Target, an MmcQ/YjbR family DNA-binding protein from Bacillota, possibly one domain of a longer chain: MTFQETISAYIQERYQITPDFPFKKHPDYLVFRHPRNAKWFALIMPLDAQLLGATENKQLTILTVKLAPELIALLKNQPGYFPAYHMNKEHWLSLSEEIPLSQVFSFIDESYQRSY
Starting binder, a nanobody of 120 residues: QVKLQQSGGGLVQPGGSLRLSCAASESITDFTMMGWYRQAPGNQRELVATIDGVGKLRYADSVKGRFTISRDNAKNTVYLQMNNLEPGDTAVYYCNLDILRSSRGFEDYWGQGTQVTVSS

Modelled complex:
Amino acid sequence: MTFQETISAYIQERYQITPDFPFKKHPDYLVFRHPRNAKWFALIMPLDAQLLGATENKQLTILTVKLAPELIALLKNQPGYFPAYHMNKEHWLSLSEEIPLSQVFSFIDESYQRSY
Amino acid sequence: QVKLQQSGGGLVQPGGSLRLSCAASESITDFTMMGWYRQAPGNQRELVATIDGVGKLRYADSVKGRFTISRDNAKNTVYLQMNNLEPGDTAVYYCNLDILRSSRGFEDYWGQGTQVTVSS
């Protein structure tokens, strides 16, 4: 399964939430909305790594989640993490598929809780 | 930048109907979510209904079957049709629209609020 498919399956199993594809100009971007308030807690975008400040010319599938600012400060310069693309960089963090899935799922759970 | 102008609230008897409107100062075609929230005194603002950029709908359980969200892209307007109103629907209703701009990122706009009062 792809990174996107793995994340979607986790969120479906744990929270019974299916993704929304609300972006007409970016039909391959998707969001997961918290059911209480319909606000995003996870955003998946296929992006050129150079848009994230990398020097490599390569396509990445990026998950963006809401985390504690002190955790973001710790992680944002480590391999596989990036300052959030499009979202507020103090409260959101972007990560790639090289991050171990157990950590990815933990961050999704934190983002869900922090979004309500 | 985007301004949202709400209208259509007021006082209505139980069982009655109202239609809320939210007119945007620019095209709503590219917005990624358009929705209605409400807040009664002493409570948190709560979700009522949303429609996303591709037409996917969401309703709070308390309003399903009674309320209908819709949009008119030609008029840049989002509507909430509220039928079979109950005293528990009394609140200030807010429209909310969001968009992901290619150059400016995520933007989120709120209307000024409109009072709906359901009282006999």

Residues are numbered sequentially along each chain, not by an antibody scheme. The site on the target mixes greasy and charged surface. F23, Y29, W40, L43, M45, L47 and W92 supply the greasy part; K24, K25, R33, R36 and K39 make much of the rim basic, with D20 as an acidic exception. The starting nanobody meets the charged residues with D30 in CDR1 (salt bridge with K25), K56 in CDR2 (with D20) and D108 in CDR3 (with K39). Its CDR3 also covers the greasy part, L100 lying against F23, Y29, W40 and H86, and F106 against W40 and M87.

All structures and effects described here are computed by a prediction model, and none has been confirmed by experiment.

The first candidate carries two swaps, M33I in CDR1 and S102E in CDR3. It ranks worse than the starting design, which stays the running best. Binder M33 rests on target R33, and I33 still does. S102 only grazes H86, whereas E102 hydrogen-bonds to H26. The listed contacts therefore do not explain the predicted loss.

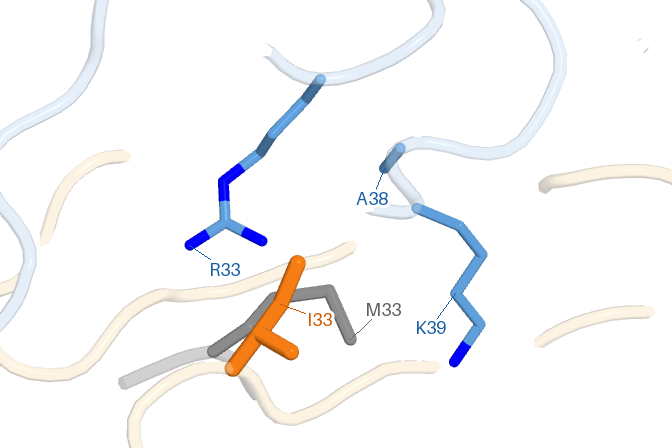
Close-up of M33I near target residues R33, A38 and K39, with the old side chain in gray, the new one in orange and the target in blue. These views use one predicted model apiece and draw its polar contacts as dashes; the description keeps to bonds found in a majority of the models.

The next candidate combines S102I and F106L, both in CDR3. The pair is predicted to strengthen binding and becomes the running best. I102 now lies against Y29 and L47, where S102 had little contact. L106 keeps W40, gives up M87 and a backbone hydrogen bond with H86, and gains L43 and W92. The binder also shifts, bringing F31 onto F23 and H26 and M33 onto W40, while T32 leaves P22 and F23. Greater burial of greasy surface probably helps, though the two swaps cannot be separated.

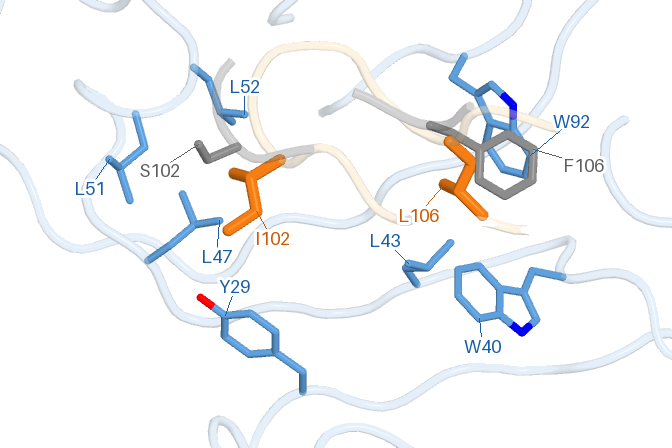
Close-up of F106L and S102I with target residues Y29, W40, L43, L47, L51, L52 and W92, the old binder laid onto the new pose.

I99Y and G105W, again in CDR3, come together in the following candidate. The model ranks it far worse, so it is dropped. I99 only brushes W40, and Y99 finds no lasting partner. W105 reaches M87 and K89, which G105 did not touch. The pose moves again: T32 regains P22, F23 and a backbone hydrogen bond to R33, but F31 loses F23 and H26, and M33 loses W40. The bulk of tryptophan may contribute to this shift, but the pair leaves that open.

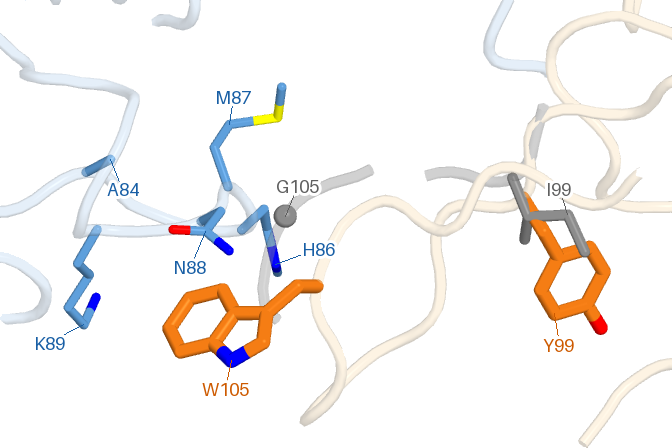
Close-up of G105W and I99Y beside target residues A84, H86, M87, N88 and K89, the old binder laid onto the new pose.

S103I is tested alone. It is predicted to be neutral, and the running best is kept. S103 shares a backbone-to-backbone hydrogen bond with Y85; I103 lies against L51 instead, and the backbone of L106 gains a hydrogen bond to N88. A polar contact traded for a greasy one may roughly balance out.

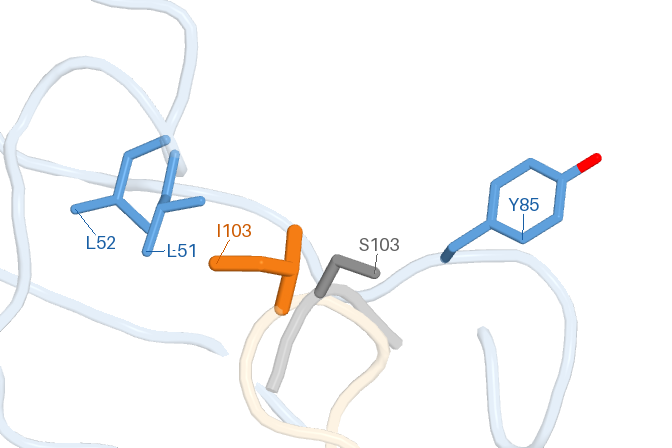
Close-up of S103I near target residues L51, L52 and Y85.

N96F and L106M, two CDR3 swaps, are made together. This candidate is much less likely to bind, by the model, and is set aside. In the running best N96 hydrogen-bonds to K39, while L106 covers W40, L43 and W92. The model places neither new side chain with confidence, so their contacts cannot be read. Phenylalanine cannot make the side-chain hydrogen bonds available to asparagine, which may be part of the cost.

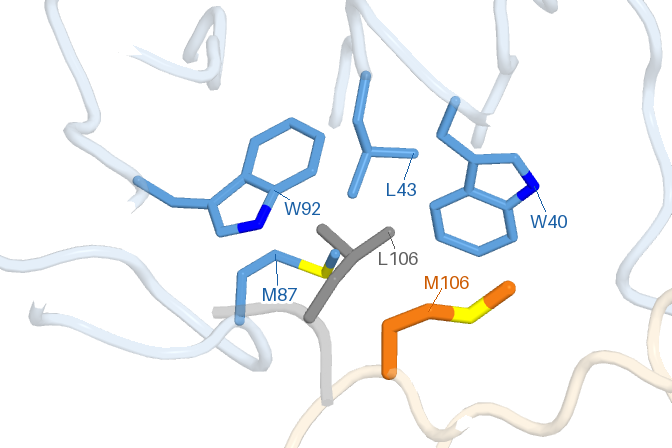
Close-up of L106M with target residues W40, L43, M87 and W92.

M33E in CDR1 is paired with L100Y in CDR3. Affinity is expected to fall sharply, and the running best stands. M33 touches R33 and W40; L100 sits among F23, W40, L43 and M45. The variant has no trustworthy pose to compare. Tyrosine is larger and more polar than leucine, so it may suit that greasy cluster poorly, but M33E could equally be responsible.

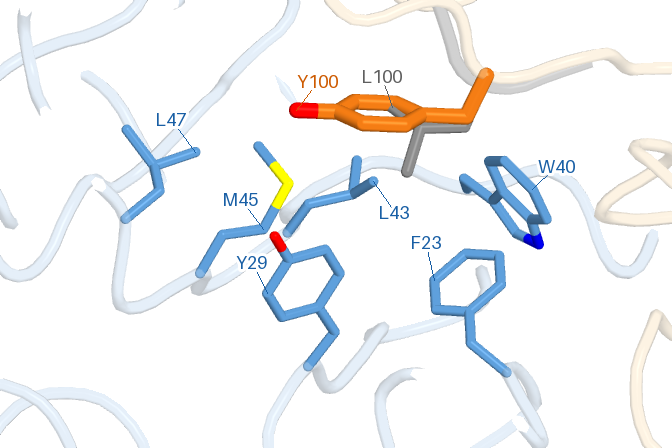
Close-up of L100Y near target residues F23, Y29, W40, L43, M45 and L47, the variant laid onto the earlier design's pose.

L106I is a single swap in CDR3. It is predicted to be beneficial and is carried forward. I106 keeps all three greasy partners of L106, namely W40, L43 and W92, and its backbone gains a hydrogen bond to H86. Elsewhere R58 reaches A38 and S103 reaches L51, while G53 loses a backbone hydrogen bond with P22. With nothing else changed, the predicted gain belongs to this swap, perhaps because isoleucine keeps the greasy contact while the backbone gains a partner.

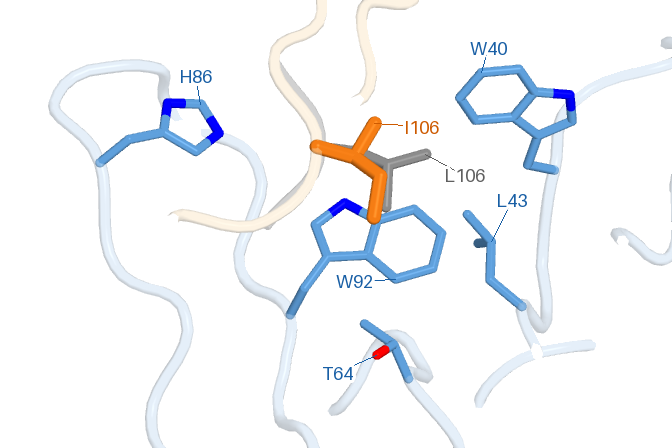
Close-up of L106I with target residues W40, L43, T64, H86 and W92.

R58G in CDR2 and I106F in CDR3 follow as a pair. The candidate ranks far worse and is not kept. R58 lies against P35 and A38 and hydrogen-bonds to the backbone of P35. Glycine has no side chain to replace any of this. I106F puts back the starting residue, but the new arrangement is not confidently modelled, so the two effects stay entangled.

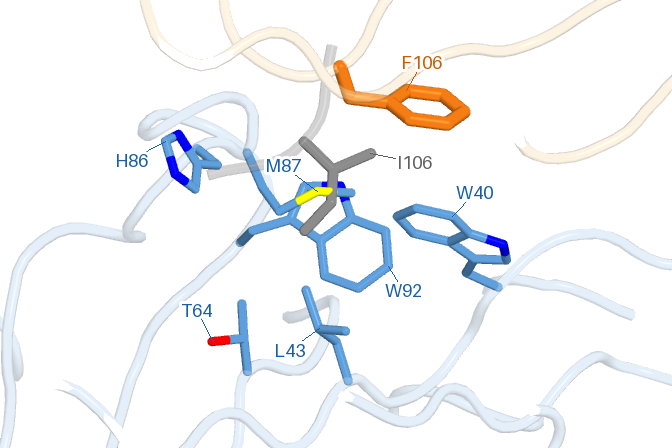
Close-up of I106F with target residues W40, L43, T64, H86, M87 and W92.

F31L in CDR1 is joined by I102D in CDR3. Little change in affinity is expected, and the running best remains. L31 keeps F23 but loses H26. D102 has no steady partner, where I102 touched H26, Y29 and L47, and S103 also leaves L51. In return R104 gains L52 and a hydrogen bond to the backbone of P83, which may offset the losses.

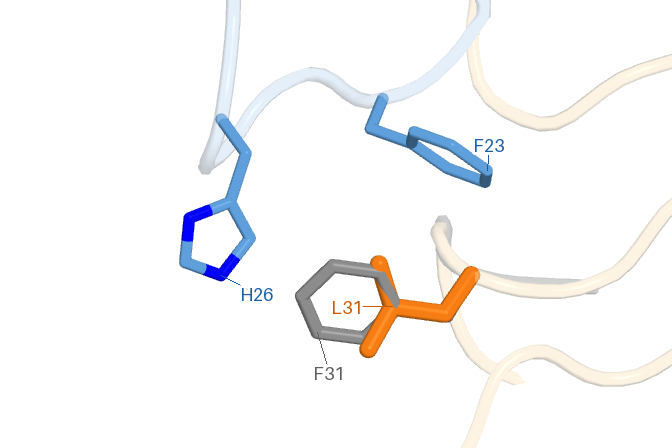
Close-up of F31L beside target residues F23 and H26.

D98H and I106V, both in CDR3, are combined next. The model ranks this candidate better, and it becomes the running best. D98 forms a salt bridge with K39 and touches W40. H98 gives up the salt bridge but lies against both residues and hydrogen-bonds to the backbone of W40. V106 keeps W40, L43 and W92, its backbone hydrogen bond moving from H86 to W92. D30 gains F23 and K25, and F31 gains Y29; N96 loses K39, and L100 loses Y29 and W40. An aromatic ring beside W40 is a plausible benefit, though the swaps share the credit.

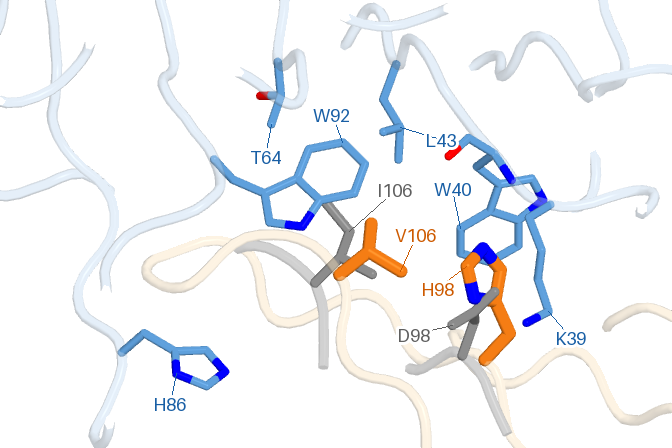
Close-up of I106V and D98H with target residues K39, W40, L43, T64, H86 and W92.

K56R in CDR2 and I99R in CDR3 make up another pair. It is predicted to weaken binding greatly and is rejected. K56 forms a salt bridge with D20, and arginine would keep the positive charge. I99 brushes W40, where a charged side chain may be less welcome. No confident pose emerges to test that idea.

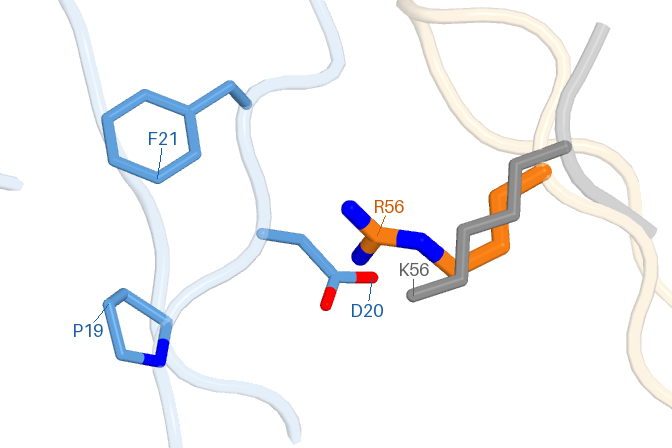
Close-up of K56R near target residues P19, D20 and F21, the variant laid onto the earlier design's pose.

T50Q in CDR2 is combined with I99Y in CDR3. This, too, is predicted to be strongly deleterious, leaving the running best in place. T50 hydrogen-bonds to R33, and I99 touches W40 only lightly. Both replacements are larger and may crowd the interface, but their positions are too uncertain to show it.

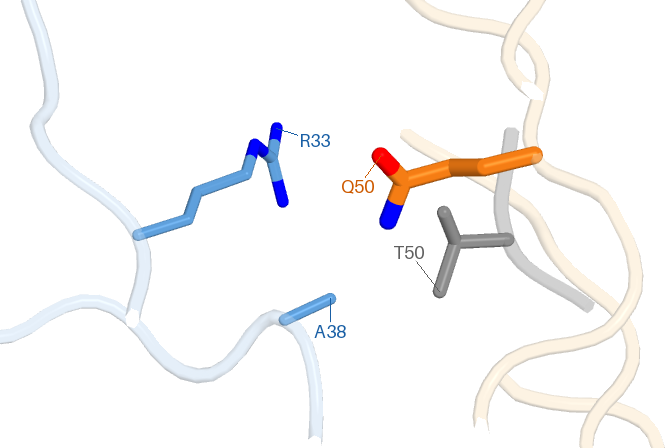
Close-up of T50Q beside target residues R33 and A38.

F31L and M33I change two CDR1 residues at once. A large drop in affinity is expected, so the candidate is discarded. L31 keeps F23 but loses H26 and Y29; I33 keeps W40 but loses R33. K56 also leaves D20. New contacts from N96 and W110 to K39, and from L100 to W40, evidently do not compensate in the model. Losing the aromatic ring at 31 may matter, but M33I is a confounder.

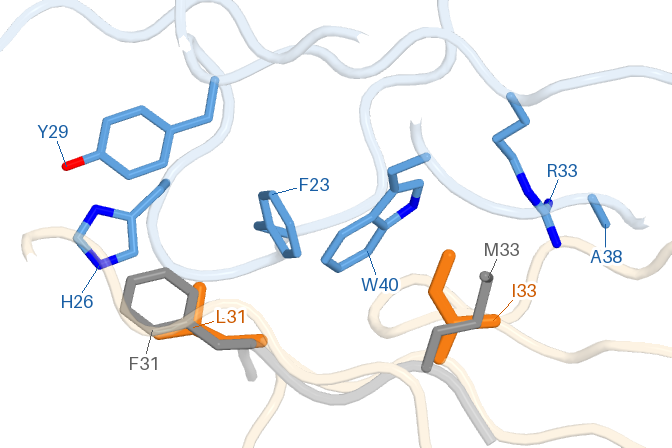
Close-up of F31L and M33I with target residues F23, H26, Y29, R33, A38 and W40.

R58Y in CDR2 accompanies I99L in CDR3. By the model this candidate is far less likely to bind, and it goes no further. R58 touches A38 but sits near the like charge of R33. Y58 removes that repulsion, lies on R33 and hydrogen-bonds to D20, while L99 loses the light touch on W40. D30, however, loses F23 and its contacts with K24, which may outweigh the local gain.

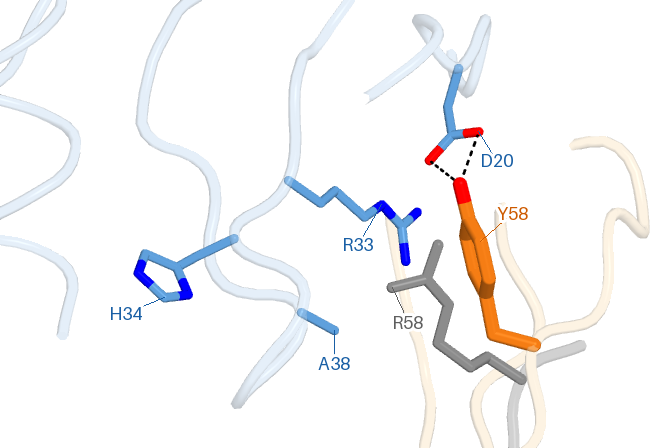
Close-up of R58Y with target residues D20, R33, H34 and A38.

M33E returns, this time with H98Y in CDR3. The pair ranks worse, and the running best is unchanged. E33 forms a salt bridge with R33 and hydrogen-bonds to W40. Y98 retains the contacts of H98 and adds a hydrogen bond to K39. F31 loses Y29 and T50 loses R33, yet R58, N96 and L100 all gain partners. The contact list looks richer, so it does not explain the predicted decline.

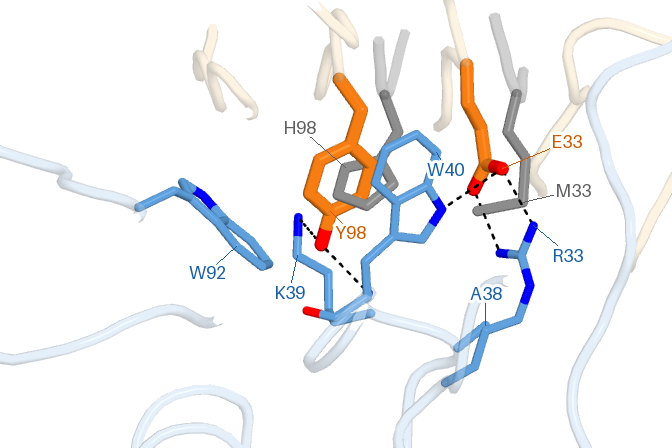
Close-up of H98Y and M33E near target residues R33, A38, K39, W40 and W92.

D30A in CDR1 and L100I in CDR3 are made together. The candidate is predicted to bind much more weakly and is dropped. D30 touches F23, K24 and K25, and its side chain hydrogen-bonds to the backbone of both lysines. Alanine has neither the charge nor the polar group for this. L100 covers F23, L43 and M45, so L100I may also contribute; the variant's own contacts are unresolved.

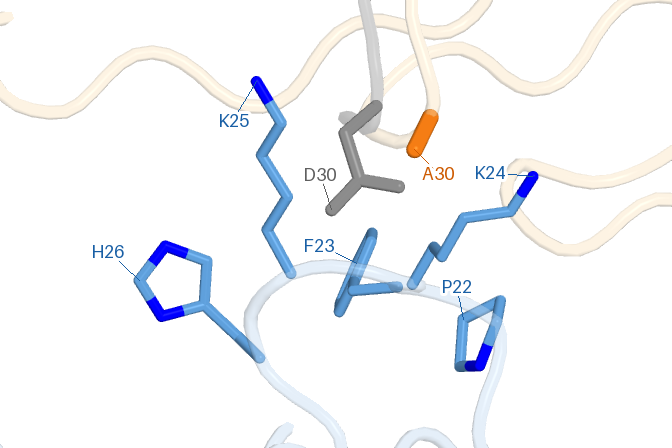
Close-up of D30A with target residues P22, F23, K24, K25 and H26, the variant laid onto the earlier design's pose.

G105P and E107D are neighbouring swaps in CDR3. Together they rank far worse, and the running best holds. G105 lightly touches A84 and W92, and E107 lightly touches H86, so little direct contact is at stake. Proline is much more rigid than glycine and may disturb the loop, but no reliable pose shows this.

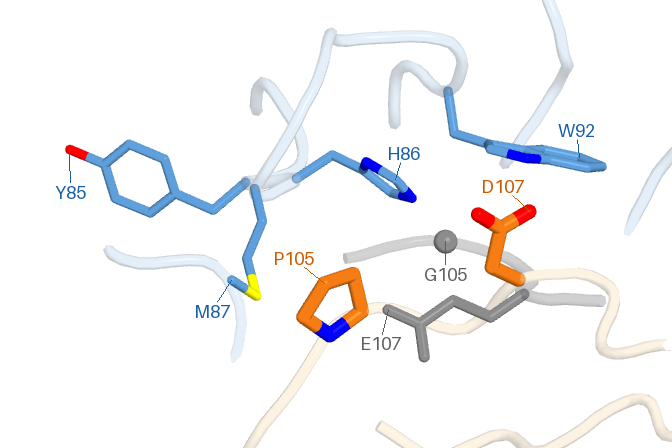
Close-up of G105P and E107D near target residues Y85, H86, M87 and W92.

F31H stands alone in CDR1. It is predicted to be highly deleterious and is not adopted. F31 lies against F23, H26 and Y29. Histidine is also aromatic but smaller and more polar, which may suit this greasy contact less well. Its placement is uncertain, but the predicted loss belongs to this swap.

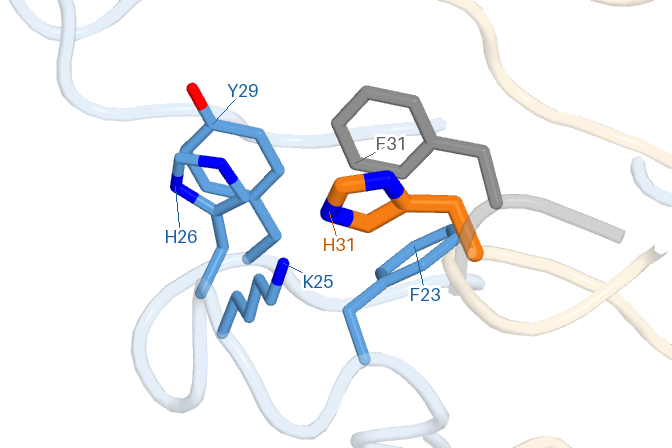
Close-up of F31H with target residues F23, K25, H26 and Y29.

F31D changes the same residue, again alone. Affinity is expected to drop steeply, and the swap is refused. Aspartate replaces the ring with a small, charged group, a poor match for F23 and Y29. The nearby lysines do not rescue it in the model, which offers no dependable pose.

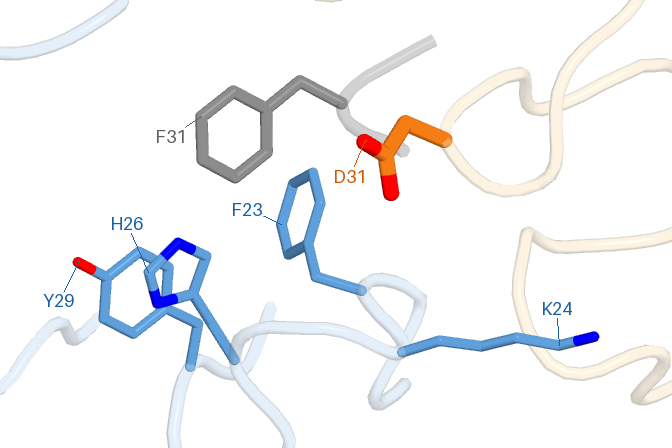
Close-up of F31D with target residues F23, K24, H26 and Y29.

The overall best is thus the candidate that introduced D98H and I106V. It differs from the starting design by D98H, S102I and F106V, and is predicted to bind far better.

Final design: QVKLQQSGGGLVQPGGSLRLSCAASESITDFTMMGWYRQAPGNQRELVATIDGVGKLRYADSVKGRFTISRDNAKNTVYLQMNNLEPGDTAVYYCNLHILRISRGVEDYWGQGTQVTVSS

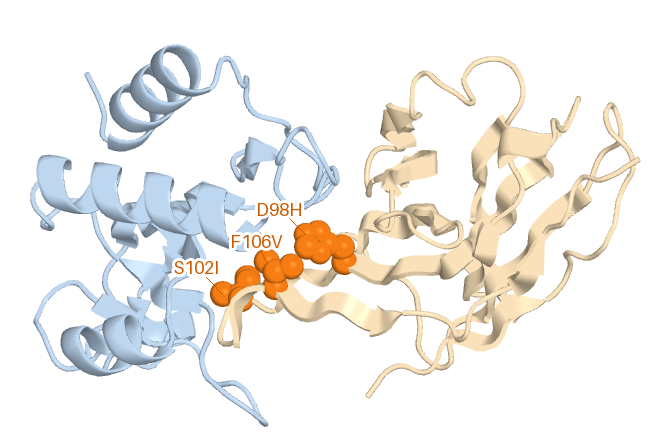
The whole final complex, with the target in pale blue, the binder in pale orange and the side chains that differ from the start as orange spheres.

For this target, the predictions favor a greasy CDR3 core framed by well-placed polar contacts. Position 106 wants a compact aliphatic side chain against W40, L43 and W92: L106I helps alone, and valine arrives in a better pair, while methionine and a return to phenylalanine appear only in poor ones. Position 31 favors phenylalanine against F23, H26 and Y29. Histidine and aspartate each fail alone in the model; leucine is neutral in one pair and poor in another.

L100 and M33 are best left in place, since no candidate changing either improves, though all of those are pairs. Histidine at 98 and isoleucine at 102 come with predicted gains, also in pairs, and the neutral result with D102 suggests that a greasy residue there is not essential. At the charged rim, D30 facing K24 and K25, K56 facing D20, and D108 facing K39 are sensible contacts to keep, although the evidence from swaps is confounded for the first two and absent for D108.

The predictions also advise caution with bulk or rigidity at G105, and with any change at I99, T50 or R58, where every tested pair loses. Finally, an added hydrogen bond or salt bridge is no guarantee of a better rank, as both M33I with S102E and M33E with H98Y show.